# A nanobody against an Enterovibrio SnoaL-like protein

A tyrosine on a strand marked the site, alongside hydrophobic helix residues and scattered charges. The target was a SnoaL-like domain-containing protein from Enterovibrio, and the binder was a nanobody. All structures and binding outcomes here were predicted, not measured.

Target: MNTAVTEKENRSVVAAYFDALKSSDMTGLALLFDRSALWHQPGRNPFSGDKVGVGRVLAMLSRMQNATNNSYAIKRDGSLMTSGNLVSVPVHTTASSGNLSISMKGTHLFRIDGGYIMEVWLFSEDQKAEDTFWSV

Starting nanobody: DVQLVESGGGLVQPGGSLRLSCAASESVVSTYPMAWYRQGPGEQRELVAVIRRDGSIEYADSVKGRFTISRDNAKNMVYLLMSNLRPEDTAVYYCNRFPFEPWGQGTQVTVSS

Computed backbone of the complex, before any changes:
Amino acid sequence: MNTAVTEKENRSVVAAYFDALKSSDMTGLALLFDRSALWHQPGRNPFSGDKVGVGRVLAMLSRMQNATNNSYAIKRDGSLMTSGNLVSVPVHTTASSGNLSISMKGTHLFRIDGGYIMEVWLFSEDQKAEDTFWSV
Amino acid sequence: DVQLVESGGGLVQPGGSLRLSCAASESVVSTYPMAWYRQGPGEQRELVAVIRRDGSIEYADSVKGRFTISRDNAKNMVYLLMSNLRPEDTAVYYCNRFPFEPWGQGTQVTVSS
Repeated sequence: MNTAVTEKENRSVVAAYFDALKSSDMTGLALLFDRSALWHQPGRNPFSGDKVGVGRVLAMLSRMQNATNNSYAIKRDGSLMTSGNLVSVPVHTTASSGNLSISMKGTHLFRIDGGYIMEVWLFSEDQKAEDTFWSV
Repeated sequence: DVQLVESGGGLVQPGGSLRLSCAASESVVSTYPMAWYRQGPGEQRELVAVIRRDGSIEYADSVKGRFTISRDNAKNMVYLLMSNLRPEDTAVYYCNRFPFEPWGQGTQVTVSS
């Protein structure tokens, strides 16, 4: 276990994830995830629930872009913070759908193993507002 | 830092074959996604093939059925067997430990009639 090197590499994997999102690099996104990665989408809205496997994660992200006319954006809003195989990232999410818009602070938590994203949790500062936005 | 050294390129006739090799300076081939990219004259670098930790493989449509990626975890090597080569396969081929820097210097493949 190379803890210092591993933590630096884990931060690099998460940085690459946000870079791939920014550039709409779906192939690069797919390479970053373990094929069986587990994504925990929070709340009580049509997108909520566990997504098992990279295919379902990418499908969800694509549906979110379609629902928001490609306005769905997640940006890092702070430093990538590591503890072992976990990386925590403050984020700012924005999106528009019809007359509604959302600007929401939150956190993404990633579990990395061997350079692969294995598990992701999302946290929102106001989950009810997010649920309302996604339910239209 | 992990160093990657590509070799095995050269001049080949259309329809011919080449085997490219990638030697990694550290034991990483069994753990990380290992990829081959290529960059043709005046073109952007494009993904050719990737092998994941679990052994699963993906190819670009342009090379599927003609190229084979493989690895030797004990020797920390990645290979690209290129068959039925075409002039449009002419490029510098790079090995990469996705998504990390640094890239290797690459190895030139030239397919000419």

Numbering is sequential along each chain, with no antibody scheme. In the starting model, the nanobody's CDR1 lay against that tyrosine, target Y116. CDR2 met target D34, R35 and D113, while CDR3 covered the helices bearing target E9 and L32. Each step made swaps in the parent, the best design up to that point.

## 1. F100Y

Binder F100, in CDR3, rested against target E9, S12 and V13. The swap to tyrosine was a predicted loss, and the parent stayed. The variant could not be placed reliably, so no contacts explained the cost of the added hydroxyl.

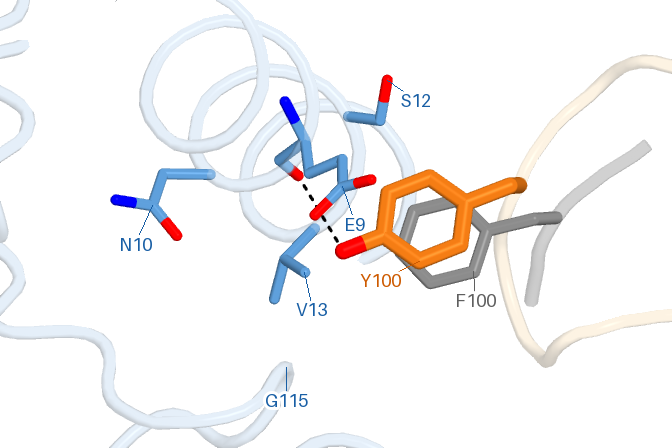
F100Y, with the old side chain in gray, the new one in orange, and target E9, N10, S12, V13 and G115 in blue. Only one of the repeated predictions is pictured each time, with dashes for its possible hydrogen bonds; some don't hold up in repeat predictions, and the text doesn't count them.

## 2. P33F+V50K+R52K

Binder P33 in CDR1 touched target Y116. In CDR2, V50 touched target L31, while R52 hydrogen-bonded to the backbone of target A30 and F33 and leaned on R35. The predicted effect was strongly negative, and the swaps were dropped. No convincing complex emerged. A charge beside leucine, the loss of arginine's hydrogen bonds or a crowding ring could each have contributed.

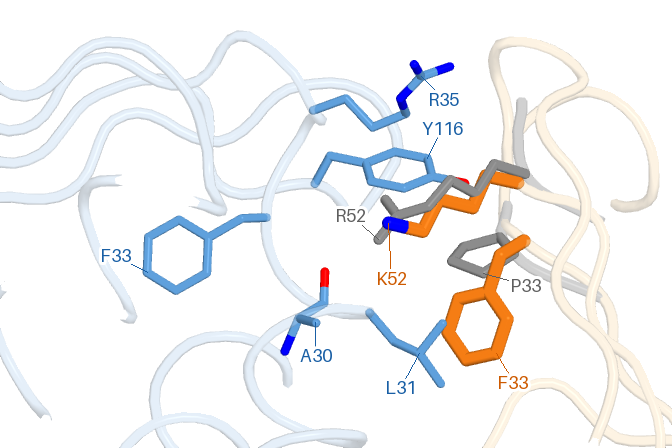
R52K and P33F, overlaid on the parent's pose, near target A30, L31, F33, R35 and Y116.

## 3. D54E+F98W+P99N

Binder D54 in CDR2 formed a salt bridge with target R35. In CDR3, F98 covered target G28, L31 and L32, and P99 met target A16 and L32. By the model, this variant was far less likely to bind, and it was discarded. Its placement was uncertain. A larger ring or a polar amide may have suited the hydrophobic patch poorly, but neither was tested alone.

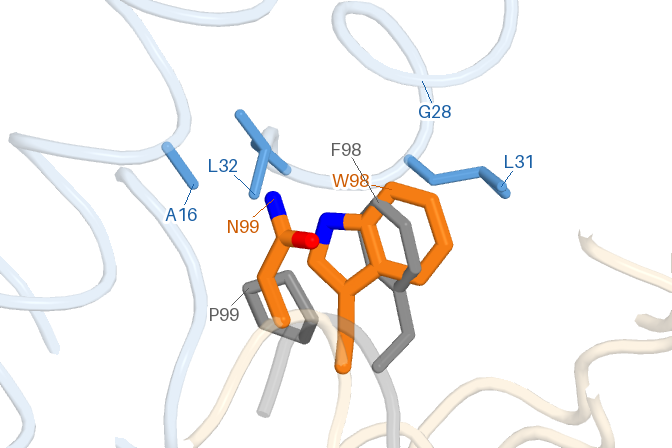
F98W and P99N beside target A16, G28, L31 and L32.

## 4. F98Y

The ring of binder F98 lay across target G28, L31 and L32. Tyrosine was predicted to stabilize the complex, and this variant became the parent. Y98 kept those contacts and added a hydrogen bond to the backbone of target G28. The hydroxyl probably helped by reaching a polar partner without sacrificing the ring's packing.

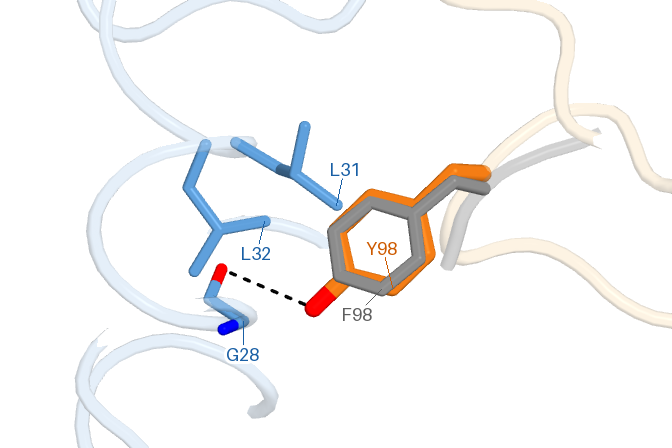
F98Y beside target G28, L31 and L32.

## 5. D54S+Y98T+F100L

Binder D54 paired with target R35, Y98 engaged target G28, L31 and L32, and F100 touched target E9, S12, V13 and G115. A large predicted loss left the parent in place. No dependable binding geometry was found. Serine could not preserve the salt bridge, and threonine probably lacked tyrosine's reach, though the individual costs were unresolved.

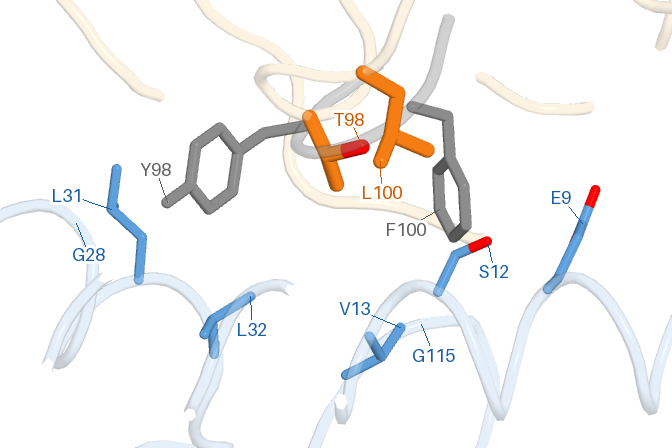
F100L and Y98T, superimposed on the parent's pose, with target E9, V13, G28, L31 and L32.

## 6. F100S

Binder F100 spanned target E9, S12, V13 and G115. Shrinking it to serine gave a predicted gain, and the swap was carried forward. S100 traded the ring's packing for a hydrogen bond to target E9, suggesting that a small hydrogen-bond donor suited this carboxylate better than a bulky ring did.

Shifts elsewhere may also have mattered. Binder V2 and Y32 reached target M1, and an R52 hydrogen bond moved from the backbone of target A30 to that of L31. Binder Y32 lost its bond to target E9, and V50 left target L31.

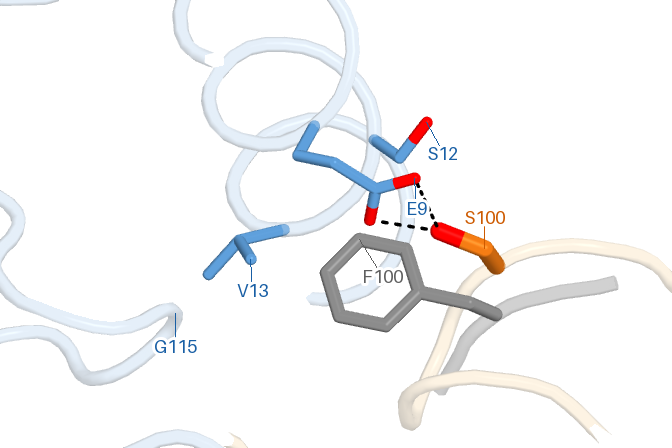
F100S next to target E9, S12, V13 and G115.

## 7. S100L

Binder S100 was hydrogen-bonded to target E9. With leucine there, the predicted effect was negative, so serine stayed. L100 could only rest against E9, and the missing bond was a plausible cost. Binder Y32 regained its bond to target E9 and V50 its contact with target L31, but R52 let go of target L31 and E58 of target T27.

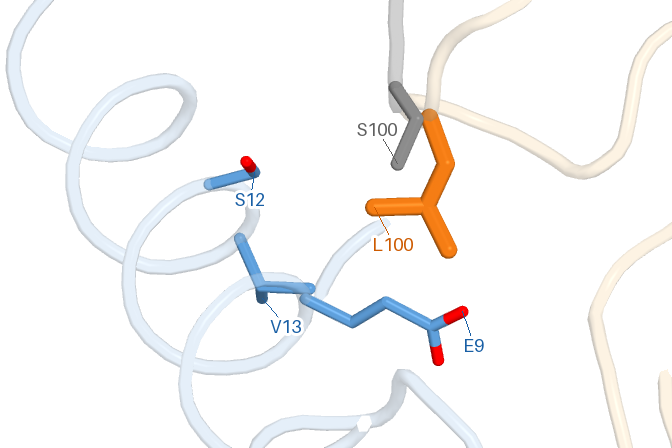
S100L next to target E9, S12 and V13.

## 8. P99V

In this parent, binder P99 nestled against target V13, A16 and L32. Valine was predicted to destabilize the complex severely and was not kept. The model gave no trustworthy interface to inspect. Proline's restricted backbone may have helped shape CDR3 in this particular sequence.

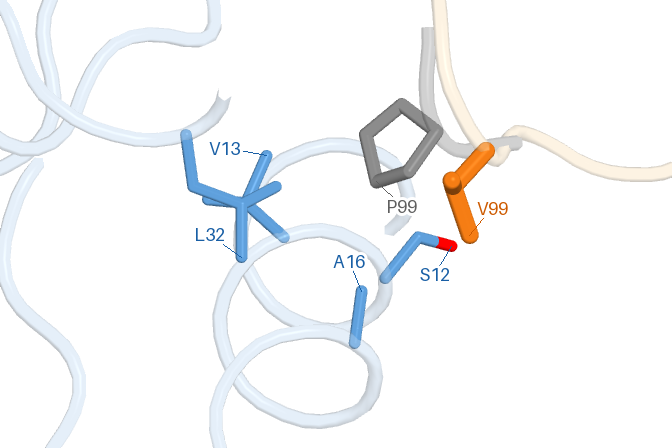
P99V, laid over the parent's pose, with target S12, V13, A16 and L32.

## 9. S56G+P99V+S100L

Binder S56 in CDR2 hydrogen-bonded to target R35, P99 contacted target V13, A16 and L32, and S100 bonded to target E9. The combination was more likely to bind, by the model, and became the parent.

G56 only grazed target R35, V99 met target A16 and L32, and L100 lay against target E9. Binder Y32 recovered its bond to target E9, V50 returned to target L31, and R52's bond moved back from target L31 to A30. These contacts did not explain why two swaps that had each been unfavorable alone were accepted here. Glycine's flexibility or a joint adjustment of the neighboring CDR3 residues might have helped.

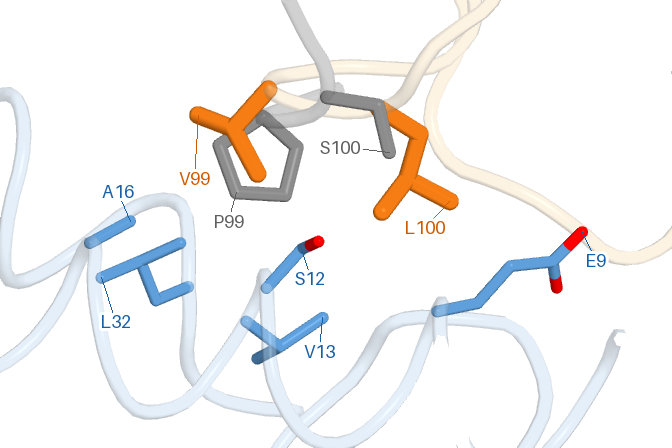
P99V and S100L among target E9, S12, V13, A16 and L32.

## 10. R52F+Y98F+L100I

Binder R52 bonded to the backbone of target A30 and F33, despite lying near the positive target R35. Y98 bonded to target G28 and touched L31 and L32, while L100 met target E9. The result was a large predicted loss, and the parent held.

F52 settled against target L31 and Y116, F98 kept the leucine contacts, and I100 touched target E9 and V13. Binder V50 and E58 lost target L31. The new packing apparently could not replace the hydrogen bonds to the target backbone, although no single swap could be blamed.

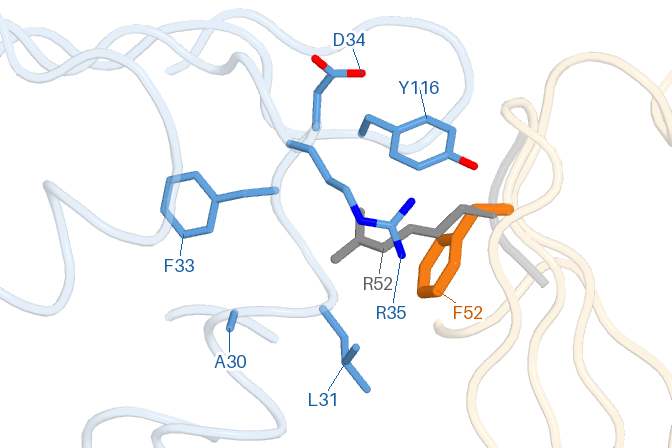
R52F with target A30, L31, F33, D34, R35 and Y116.

## 11. Y32F+R53I+Y98W

Binder Y32 in CDR1 bonded to target E9 and touched M1, G114 and G115. R53 in CDR2 formed salt bridges with target D34 and D113, plus backbone-mediated bonds with D113 and Y116. Y98 engaged target G28, L31 and L32. Predicted binding fell sharply, and the variant was set aside. It had no reliable orientation on the target. Losing the arginine between the aspartates was a plausible cause, but both tyrosine hydroxyls disappeared too.

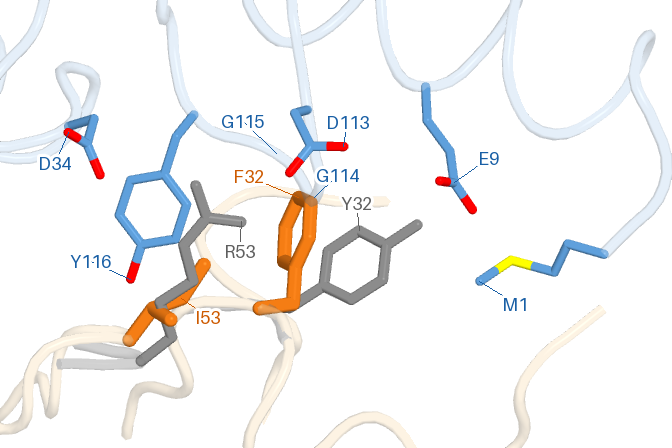
R53I and Y32F, overlaid on the parent's pose, near target M1, E9, D34, D113 and Y116.

## 12. L100F

Binder L100 contacted target E9. Restoring the original phenylalanine made binding less likely, by the model, and leucine remained. The ring reached target V13 and G115 as well as E9, and binder D54 added packing against target R35. Broader contact thus brought no benefit; as in step 6, an aromatic ring seemed a poorer neighbor for the glutamate.

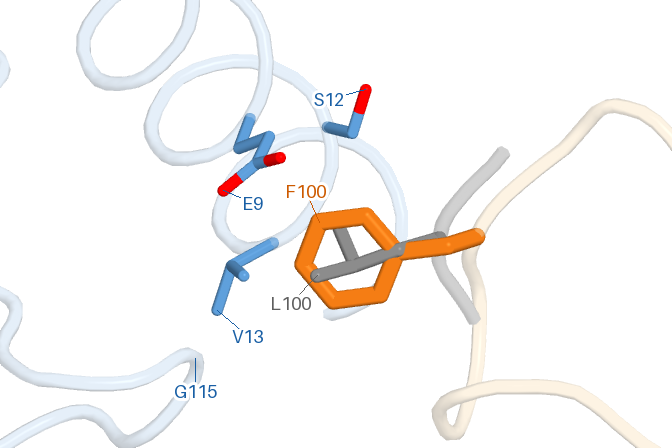
L100F beside target E9, S12, V13 and G115.

## 13. Y32P

Binder Y32 lay over target M1, G114 and G115 and hydrogen-bonded to target E9. Proline had a strongly negative predicted effect and was rejected. P32 merely brushed target G114 and Y116. Binder T31 picked up target G114, and an R52 bond shifted from target A30 to L31. Losing both ring and hydroxyl probably accounted for much of the cost, and proline may also have distorted CDR1.

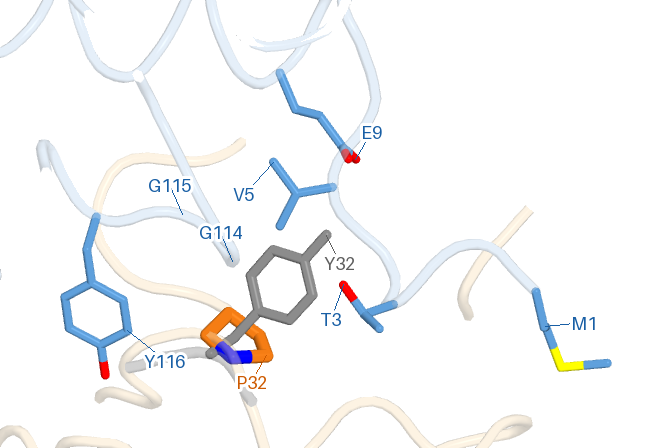
Y32P with target M1, E9, G114, G115 and Y116.

## 14. V50D+G56L+R97N

Binder V50 sat against target L31, G56 skimmed target R35, and R97 in CDR3 formed a salt bridge with target E9. Together the swaps were predicted to destabilize the complex greatly, and none was retained. The variant's position was too uncertain to assign contacts. A carboxylate beside leucine, extra bulk at position 56 and the missing salt bridge were all possible causes.

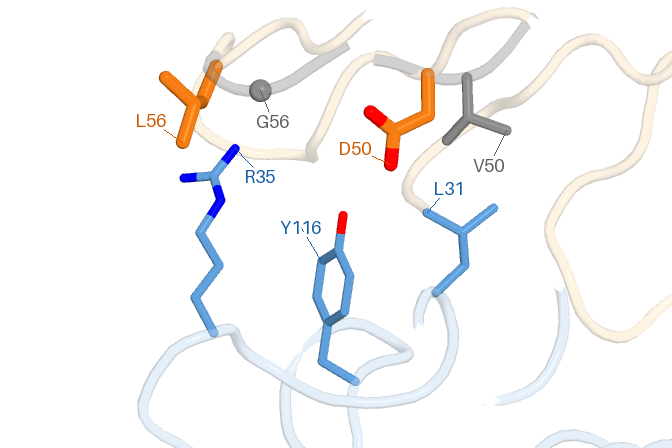
V50D and G56L near target L31, R35 and Y116.

## 15. P33K

Binder P33 leaned on the ring of target Y116. Lysine brought a predicted loss, leaving the parent unchanged. K33 kept that packing, bonded to Y116 through its own backbone, and added hydrogen bonds to the backbone of target L31 and G115. However, binder E58 lost target L31 and V99 lost target L32. That lost packing, or partial burial of a charge, may have outweighed the new bonds.

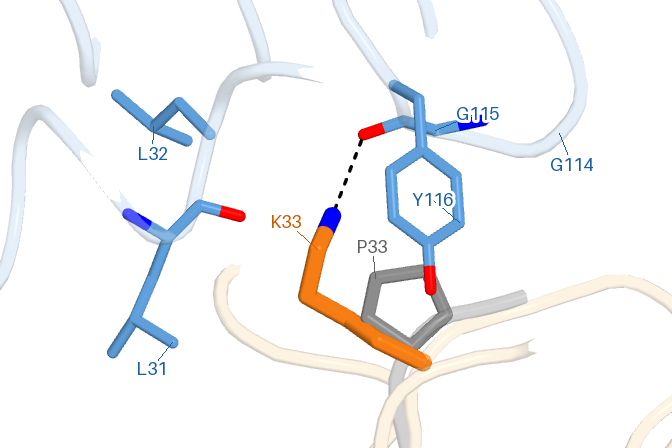
P33K with target L31, L32, G114, G115 and Y116.

## What the predictions favored

The best design came from step 9 and carried S56G+F98Y+P99V+F100L relative to the start. By the model, it was far more likely to bind than the starting nanobody, and its interface was predicted with confidence.

Final nanobody: DVQLVESGGGLVQPGGSLRLSCAASESVVSTYPMAWYRQGPGEQRELVAVIRRDGGIEYADSVKGRFTISRDNAKNMVYLLMSNLRPEDTAVYYCNRYVLEPWGQGTQVTVSS

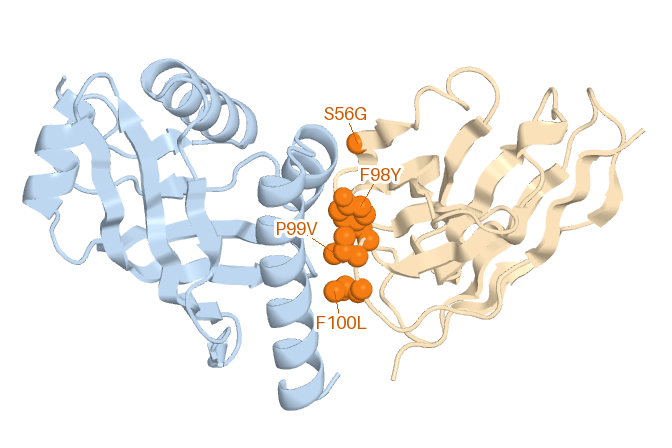
The whole final complex, with the target in pale blue, the binder in pale orange and side chains that differ from the start as orange spheres.

The favored interface matched the target's charges: binder R53 with target D34 and D113, D54 with target R35, and R97 with target E9. Binder R52 bonded to the target backbone, and V50 gave target L31 a hydrophobic partner. These positions were only changed in groups, always with large predicted losses, so their individual importance remained an inference.

Single swaps gave firmer evidence. The predictions favored tyrosine at binder positions 32 and 98, each combining ring packing with a hydrogen bond, and proline over lysine at 33. At 100, facing target E9, they preferred smaller, nonaromatic side chains, with serine ahead of leucine in a direct comparison. Position 99 suited a compact hydrophobic residue, but valine was favorable only alongside G56 and L100.

By these predictions, a binder should avoid aromatic rings at 100, proline at 32, and combinations that strip away salt bridges or R52's hydrogen bonds, or that put a charge against target L31.